Tuning a minibinder against the divalent-cation tolerance protein CutA

The target was CutA from Pseudomonadota: MAVLIVFSTFPDTASARKAAGRLVEEGAAACASILPGVSSIYRWQGKIEESSEVLLMIKTTQDAYTRLESSLMGCHPYELPEILAVRTEAGLPGYLEWVAEATAHNNK

The starting design was a 71-residue minibinder: RRYSELSEGEQERLIRRQRRDFRRLYRAARAGADREATDAEADRLVRKYGRYLPPKIFAGIKAVLEAERRQ

This is the structural model for those sequences.
Amino acid sequence: MAVLIVFSTFPDTASARKAAGRLVEEGAAACASILPGVSSIYRWQGKIEESSEVLLMIKTTQDAYTRLESSLMGCHPYELPEILAVRTEAGLPGYLEWVAEATAHNNK
Amino acid sequence: RRYSELSEGEQERLIRRQRRDFRRLYRAARAGADREATDAEADRLVRKYGRYLPPKIFAGIKAVLEAERRQ
Repeated sequence: MAVLIVFSTFPDTASARKAAGRLVEEGAAACASILPGVSSIYRWQGKIEESSEVLLMIKTTQDAYTRLESSLMGCHPYELPEILAVRTEAGLPGYLEWVAEATAHNNK
Repeated sequence: RRYSELSEGEQERLIRRQRRDFRRLYRAARAGADREATDAEADRLVRKYGRYLPPKIFAGIKAVLEAERRQ
């Protein structure tokens, strides 16, 4: 079972916290870390832009990803949110197992 | 900064309007609305909301419209 780290950006800490709580409550994520104070620098229409954002870092599994994406789309403040997933290459076995248990369909 | 300068009530209204406006656009595209008109509306919404929200989040809007047009 592959553990994924999923990133999504938010306009403020409050909206990130609300989404994090929902994802964990639903068992779509084992954990969601809220990183405030993020600056994003990028080119947009020929100009360099800088935006202040909050980053949500989510631990889930490949099996749970579609459910995670749906839940996140449903509660994200943006209609077109940034969502990117990265597959983990390695991890402590007990931690990986915990992520899988926390995101299984029949978790209690 | 820009979004953070709004009151809590203004932030909530902005988010609600942004979601409503883009959903309406996507429904129009799915329903076969004119391509030129819906592309122009997408550009208008990006200008409107890019004043408050990071404009990069709208980078994929034309791809979303194309997907909606295919149904």

The site combined two target features: a strand surface bearing Tyr42, Trp44 and Glu53, and a loop running through Pro77, Tyr78, Glu79, Leu80 and Glu82. The binder laid its first helix against that loop, while its own loop, around residues 53 to 59, reached both features. All the structures and binding outcomes that follow came from computation, and none was measured.

The first candidate combined R2G, Y3N and I57V, and was predicted to impair binding severely. No reliable pose emerged. The binder's Tyr3 had touched the target's Pro11 and hydrogen-bonded to Asp12, and its Ile57 had rested on the target's Tyr78 and Glu82. Smaller side chains may have loosened both patches. The starting design remained the baseline, the best design so far.

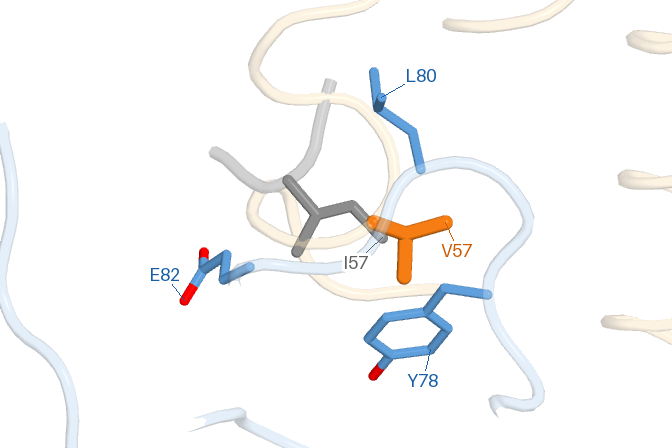
I57V overlaid on the earlier pose, with the old side chain in gray, the new one in orange, and target Tyr78, Leu80 and Glu82 in blue. The close-ups each come from a single predicted structure, whose polar contacts are dashed; the discussion ignores those that don't recur across predictions.

Next came Q18M, I57A, F58W and A59L, which together were predicted to improve binding. The binder's Ala57 kept contact with the target's Tyr78 and formed backbone-to-backbone hydrogen bonds with Glu79 and Leu80, perhaps because a small side chain let the chains approach. Trp58 lay against the target's Trp44 and Glu79, where phenylalanine had made only glancing contacts, and Leu59 covered the target's Tyr42 as well as Trp44. Met18 gave up glutamine's hydrogen bonds but touched the target's Glu79. No single mutation could be credited, and all four entered the baseline.

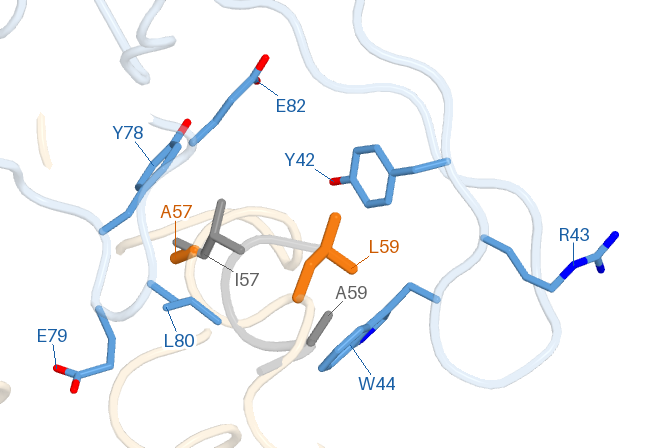
I57A and A59L near target Tyr42, Trp44, Tyr78, Glu79 and Leu80.

With R19Y, K56F and L59F, the candidate was expected to be a much weaker binder, and its placement was uncertain. In the baseline, the binder's Lys56 hydrogen-bonded to the target's Thr9 and formed salt bridges with Glu53 and Glu82. Its Arg19 bonded to the target backbone at Met73, His76 and Tyr78 and paired with Glu79. Neutral rings could not supply those charge pairs.

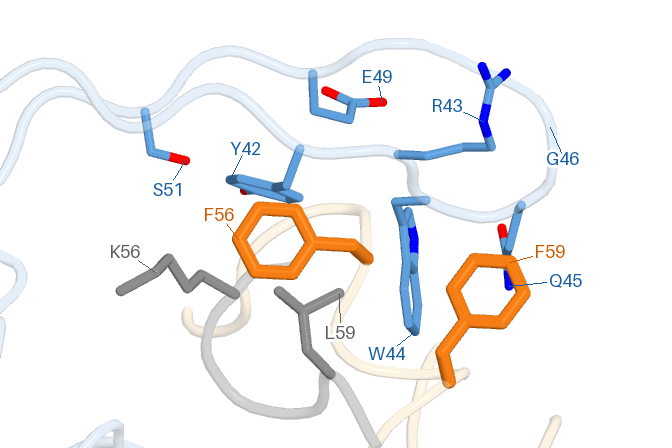
K56F and L59F overlaid on the earlier pose, near target Tyr42, Trp44 and Glu49.

The set I15T, L53I, K56L and I61F was far inferior by the score and gave no dependable pose. Leucine at binder position 56 offered no charge to the target's glutamates. The binder's Ile15 and Leu53 had both leaned on the target's Pro77, so that nonpolar patch may have suffered too.

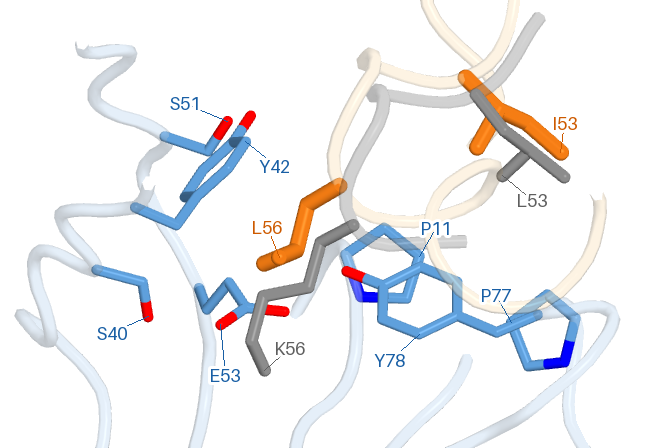
K56L and L53I near target Pro11, Tyr42, Glu53, Pro77 and Tyr78.

L59T, G60I and I61M were computed to be strongly unfavorable, leaving the complex poorly defined. Threonine offered less nonpolar surface than the binder's Leu59 had presented to the target's Tyr42 and Trp44. Gly60 and Ile61 had only grazed the target, though losing glycine may have strained the binder's loop.

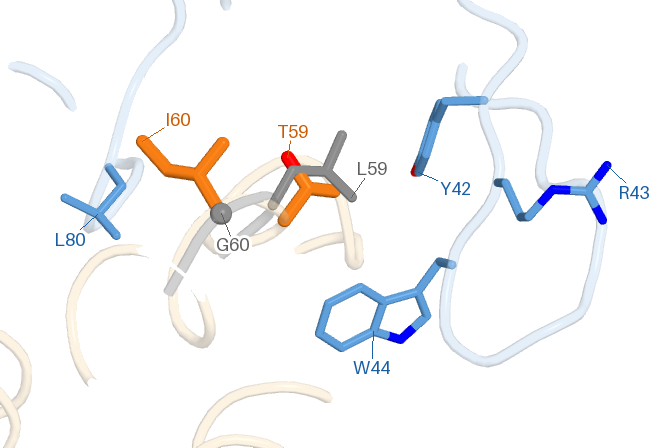
L59T and G60I near target Tyr42, Trp44 and Leu80.

A candidate carrying Y3K, E8L and L59R was expected to reduce affinity sharply and could not be placed with confidence. The binder's Glu8 had formed a salt bridge with the target's Lys18, which leucine could not do. Its Tyr3 and Leu59, which had lain on the target's Pro77 and aromatic pair respectively, both became charged.

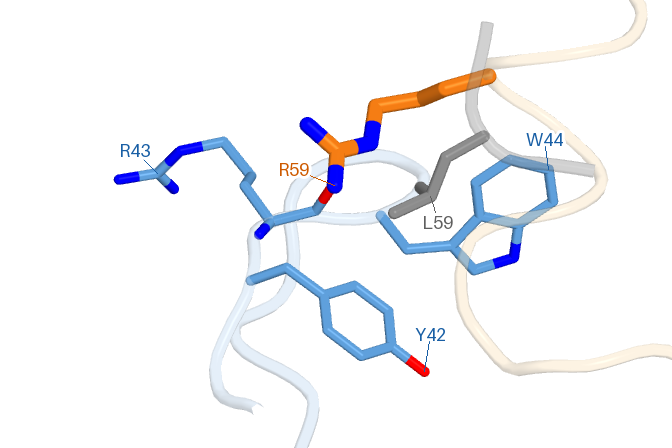
L59R overlaid on the earlier pose, beside target Tyr42, Arg43 and Trp44.

For S4H, R19Y and K56I, the prediction was greatly impaired binding, without a settled pose. The binder's Ser4 had touched the target's Asp12, but the likelier cause was the joint removal of Arg19 and Lys56, two positive charges that had faced an acidic surface.

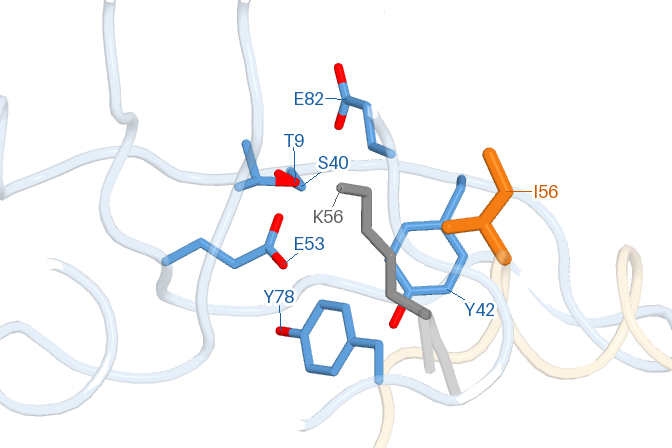
K56I overlaid on the earlier pose, among target Thr9, Tyr42, Glu53 and Glu82.

R19W, K56L, A57I and L59K made a candidate expected to be a far weaker binder, with no trustworthy arrangement. The same two charges were gone, and a lysine at binder position 59, which had faced the target's aromatic rings, did not make up for them. Restoring Ile57 may also have disturbed the backbone pairing seen with alanine.

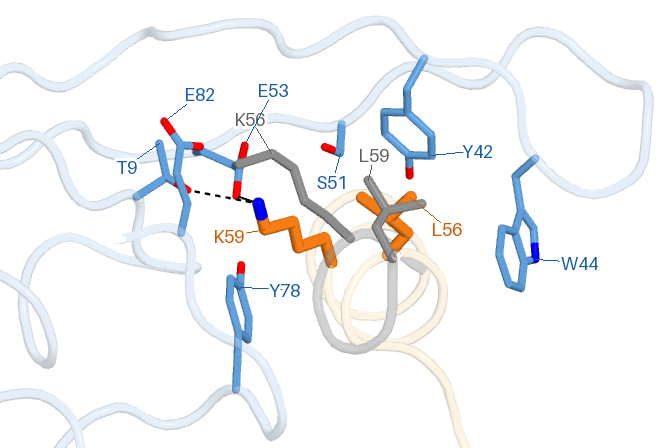
K56L and L59K near target Tyr42, Trp44, Glu53 and Glu82.

The mutations P55L, K56N and G60Y proved far inferior by the score, and the pose was unresolved. The binder's Pro55 had nestled against the target's Tyr42, Trp44 and Glu49. Replacing both proline and glycine probably altered the loop's shape, while asparagine, though polar, lacked the reach and charge of Lys56.

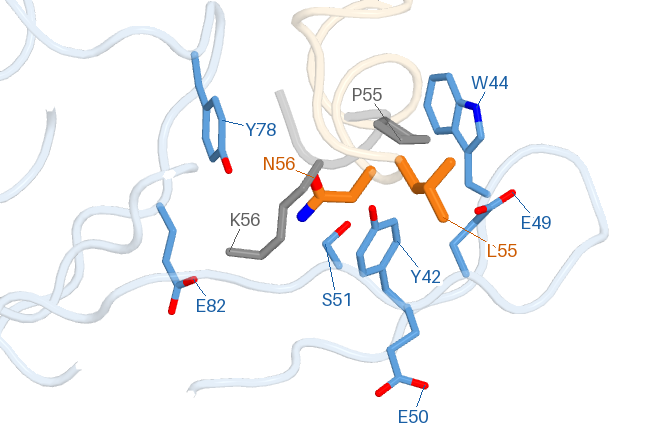
K56N and P55L overlaid on the earlier pose, near target Tyr42, Trp44, Glu49 and Glu82.

Combining R19Y, F22N, P54R and A57M was computed to be highly unfavorable, with no clear binding mode. All four binder positions had contacted the target's Tyr78 or Glu79, with Phe22 resting on the glutamate and Pro54 on the tyrosine. Any of these changes could have unsettled that loop contact.

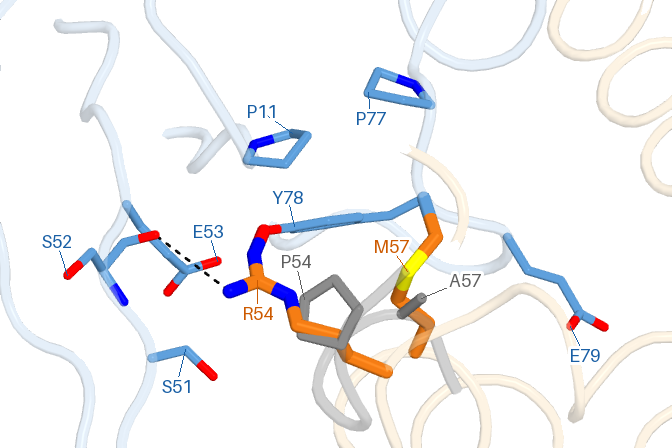
P54R and A57M near target Glu53, Pro77, Tyr78 and Glu79.

E12Q, R19F, A57Y and G60Q were expected to reduce affinity greatly, and no convincing pose was found. The binder's Glu12 lost the charge that had paired with the target's Lys18. Phenylalanine could not donate Arg19's side-chain hydrogen bonds, and tyrosine at binder position 57 may have crowded the paired backbones.

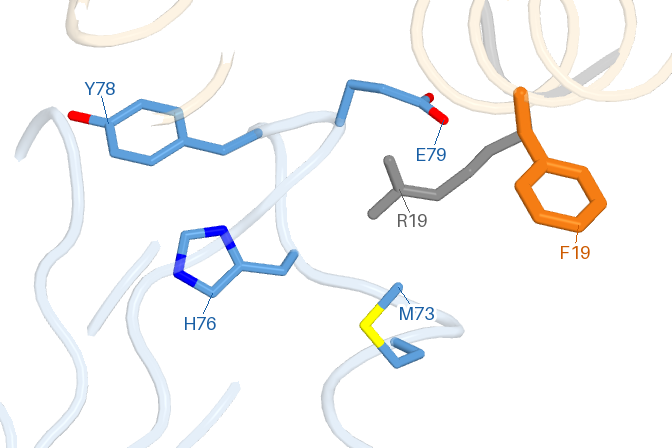
R19F overlaid on the earlier pose, beside target Met73, His76, Tyr78 and Glu79.

The candidate with Y26R, V46L and L53F was expected to be a stronger binder. The binder's Tyr26 had only brushed the target's Glu79, whereas Arg26 formed a salt bridge with it. Arg19 gave up that partner and its bond to the target's Tyr78 backbone, gaining one to Gly74. Leu46 touched the target's Trp44 as valine had, and Phe53 lay on the target's Pro77 and Tyr78, leaving Pro11 to the binder's Tyr3. The new charge pair and ring packing plausibly helped, although neither was tested alone. All three mutations joined the baseline.

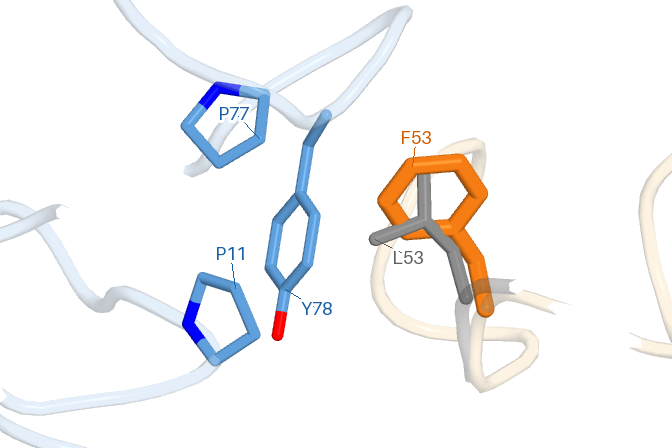
L53F beside target Pro11, Pro77 and Tyr78.

Against this baseline, F22L, P55M and W58H were predicted to impair binding substantially, and the pose became unreliable. The binder's Pro55 and Trp58 had both met the target's Trp44, and its Phe22 had covered the target's Glu79. A flexible methionine and two smaller side chains probably fitted these surfaces less well.

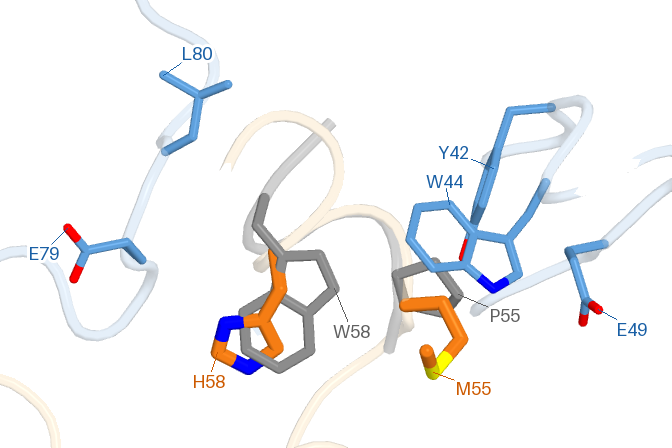
P55M and W58H near target Tyr42, Trp44, Glu49 and Glu79.

E8K, E12R, F22W and A57L came out far inferior by the score, with no firm placement. The binder's Glu8 had paired with the target's Lys18, with its Glu12 nearby, so reversing both charges may have introduced repulsion. Leucine also added bulk where the binder's Ala57 had sat close to the target backbone.

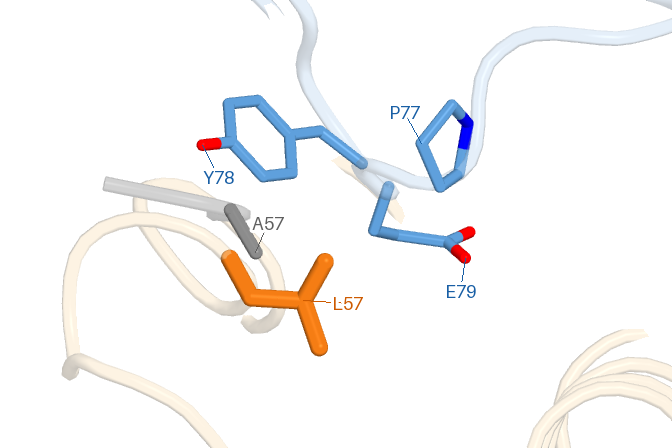
A57L beside target Pro77, Tyr78 and Glu79.

Y3F, F53Q and A57D were computed to be very unfavorable and yielded no credible pose. Glutamine removed the binder's ring from the target's Pro77 and Tyr78, and aspartate brought negative charge near the target's Glu79. The contacts suggested no obvious cost for Y3F, since the binder's Tyr3 had only packed against prolines.

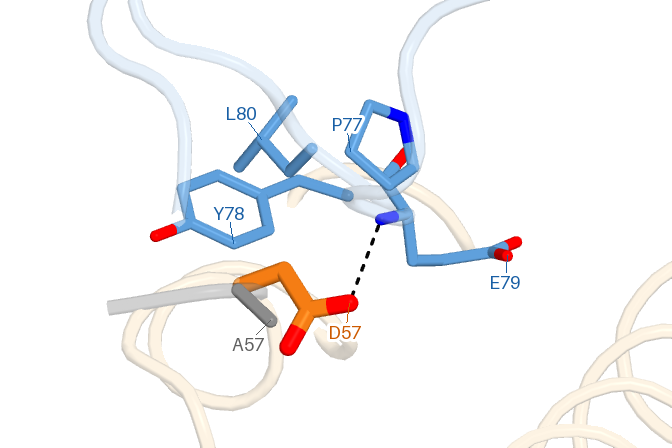
A57D beside target Pro77, Tyr78, Glu79 and Leu80.

With I15A, P55L and L59R, affinity was expected to fall steeply, and the binder's position was in doubt. Alanine shortened the side chain that had reached the target's Pro77. The other mutations replaced two binder residues that had covered the target's Tyr42 and Trp44, probably spoiling that fit.

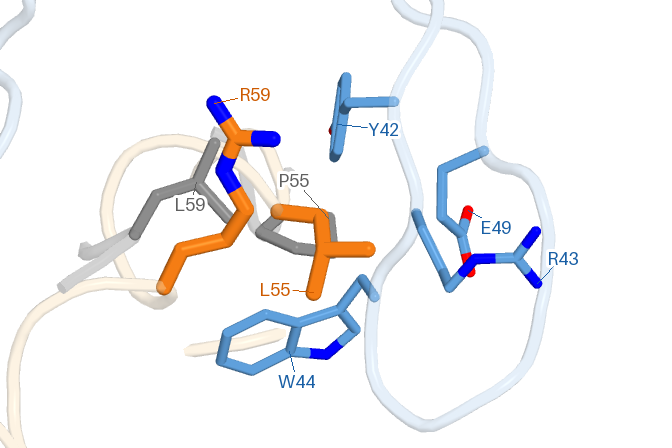
P55L and L59R overlaid on the earlier pose, near target Tyr42, Trp44 and Glu49.

The combination E8D, F53Y and K56H was predicted to impair binding greatly, although it retained a pose. The binder's Tyr53 kept phenylalanine's packing and added a hydrogen bond to the target's Pro77 backbone. The shorter Asp8, however, lost the salt bridge to the target's Lys18. His56 hydrogen-bonded to the target's Glu53 and Tyr42 backbone, but lost the Thr9 bond, the Tyr78 contact and both salt bridges. The missing charge pairs seemed to outweigh the added hydrogen bonds.

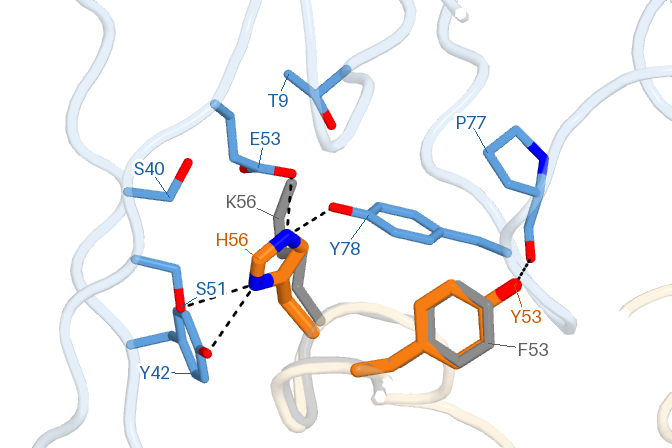
K56H and F53Y near target Thr9, Tyr42, Glu53, Pro77 and Tyr78.

L14I, K56H, W58L and E68F gave a candidate expected to be a much weaker binder, with no well-defined pose. The binder's Leu14 and Glu68 had made no lasting target contact. Suspicion therefore fell on losing Lys56's charge and the Trp58 ring that had lain against the target's Trp44.

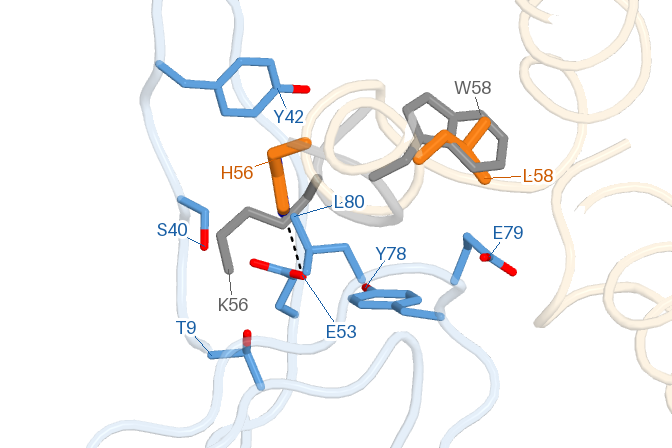
K56H and W58L near target Thr9, Tyr42, Glu53, Tyr78 and Leu80.

The best design overall carried Q18M, Y26R, V46L, L53F, I57A, F58W and A59L. It was predicted to bind far better than the start, with a confidently modelled interface.

Its sequence was: RRYSELSEGEQERLIRRMRRDFRRLRRAARAGADREATDAEADRLLRKYGRYFPPKAWLGIKAVLEAERRQ

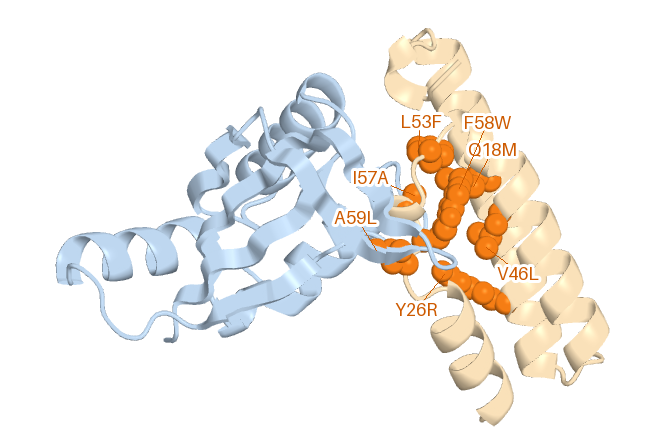
The final complex, with the target in pale blue, the binder in pale orange, and side chains that differ from the start as orange spheres.

Because mutations always came in groups, the preferences at single positions remained inferences. The predictions favored a binder loop with Lys56 reaching the target's Glu53, Glu82 and Thr9, and a small Ala57 pairing its backbone with the target's Glu79 and Leu80. They favored nonpolar cover for the target's rings: binder Pro55, Trp58 and Leu59 on the Tyr42 and Trp44 patch, and binder Phe53, Pro54 and Ile15 on the Pro77 and Tyr78 patch. In the binder's first helix, they favored Arg19 bonding to the target backbone, Phe22 and Arg26 meeting the target's Glu79, and Glu8 facing its Lys18. The changes to avoid, by these predictions, were replacing the binder's Lys56, Pro55 or Gly60, putting an aromatic ring at 19, adding bulk or negative charge at 57, and placing polar or charged side chains at 59.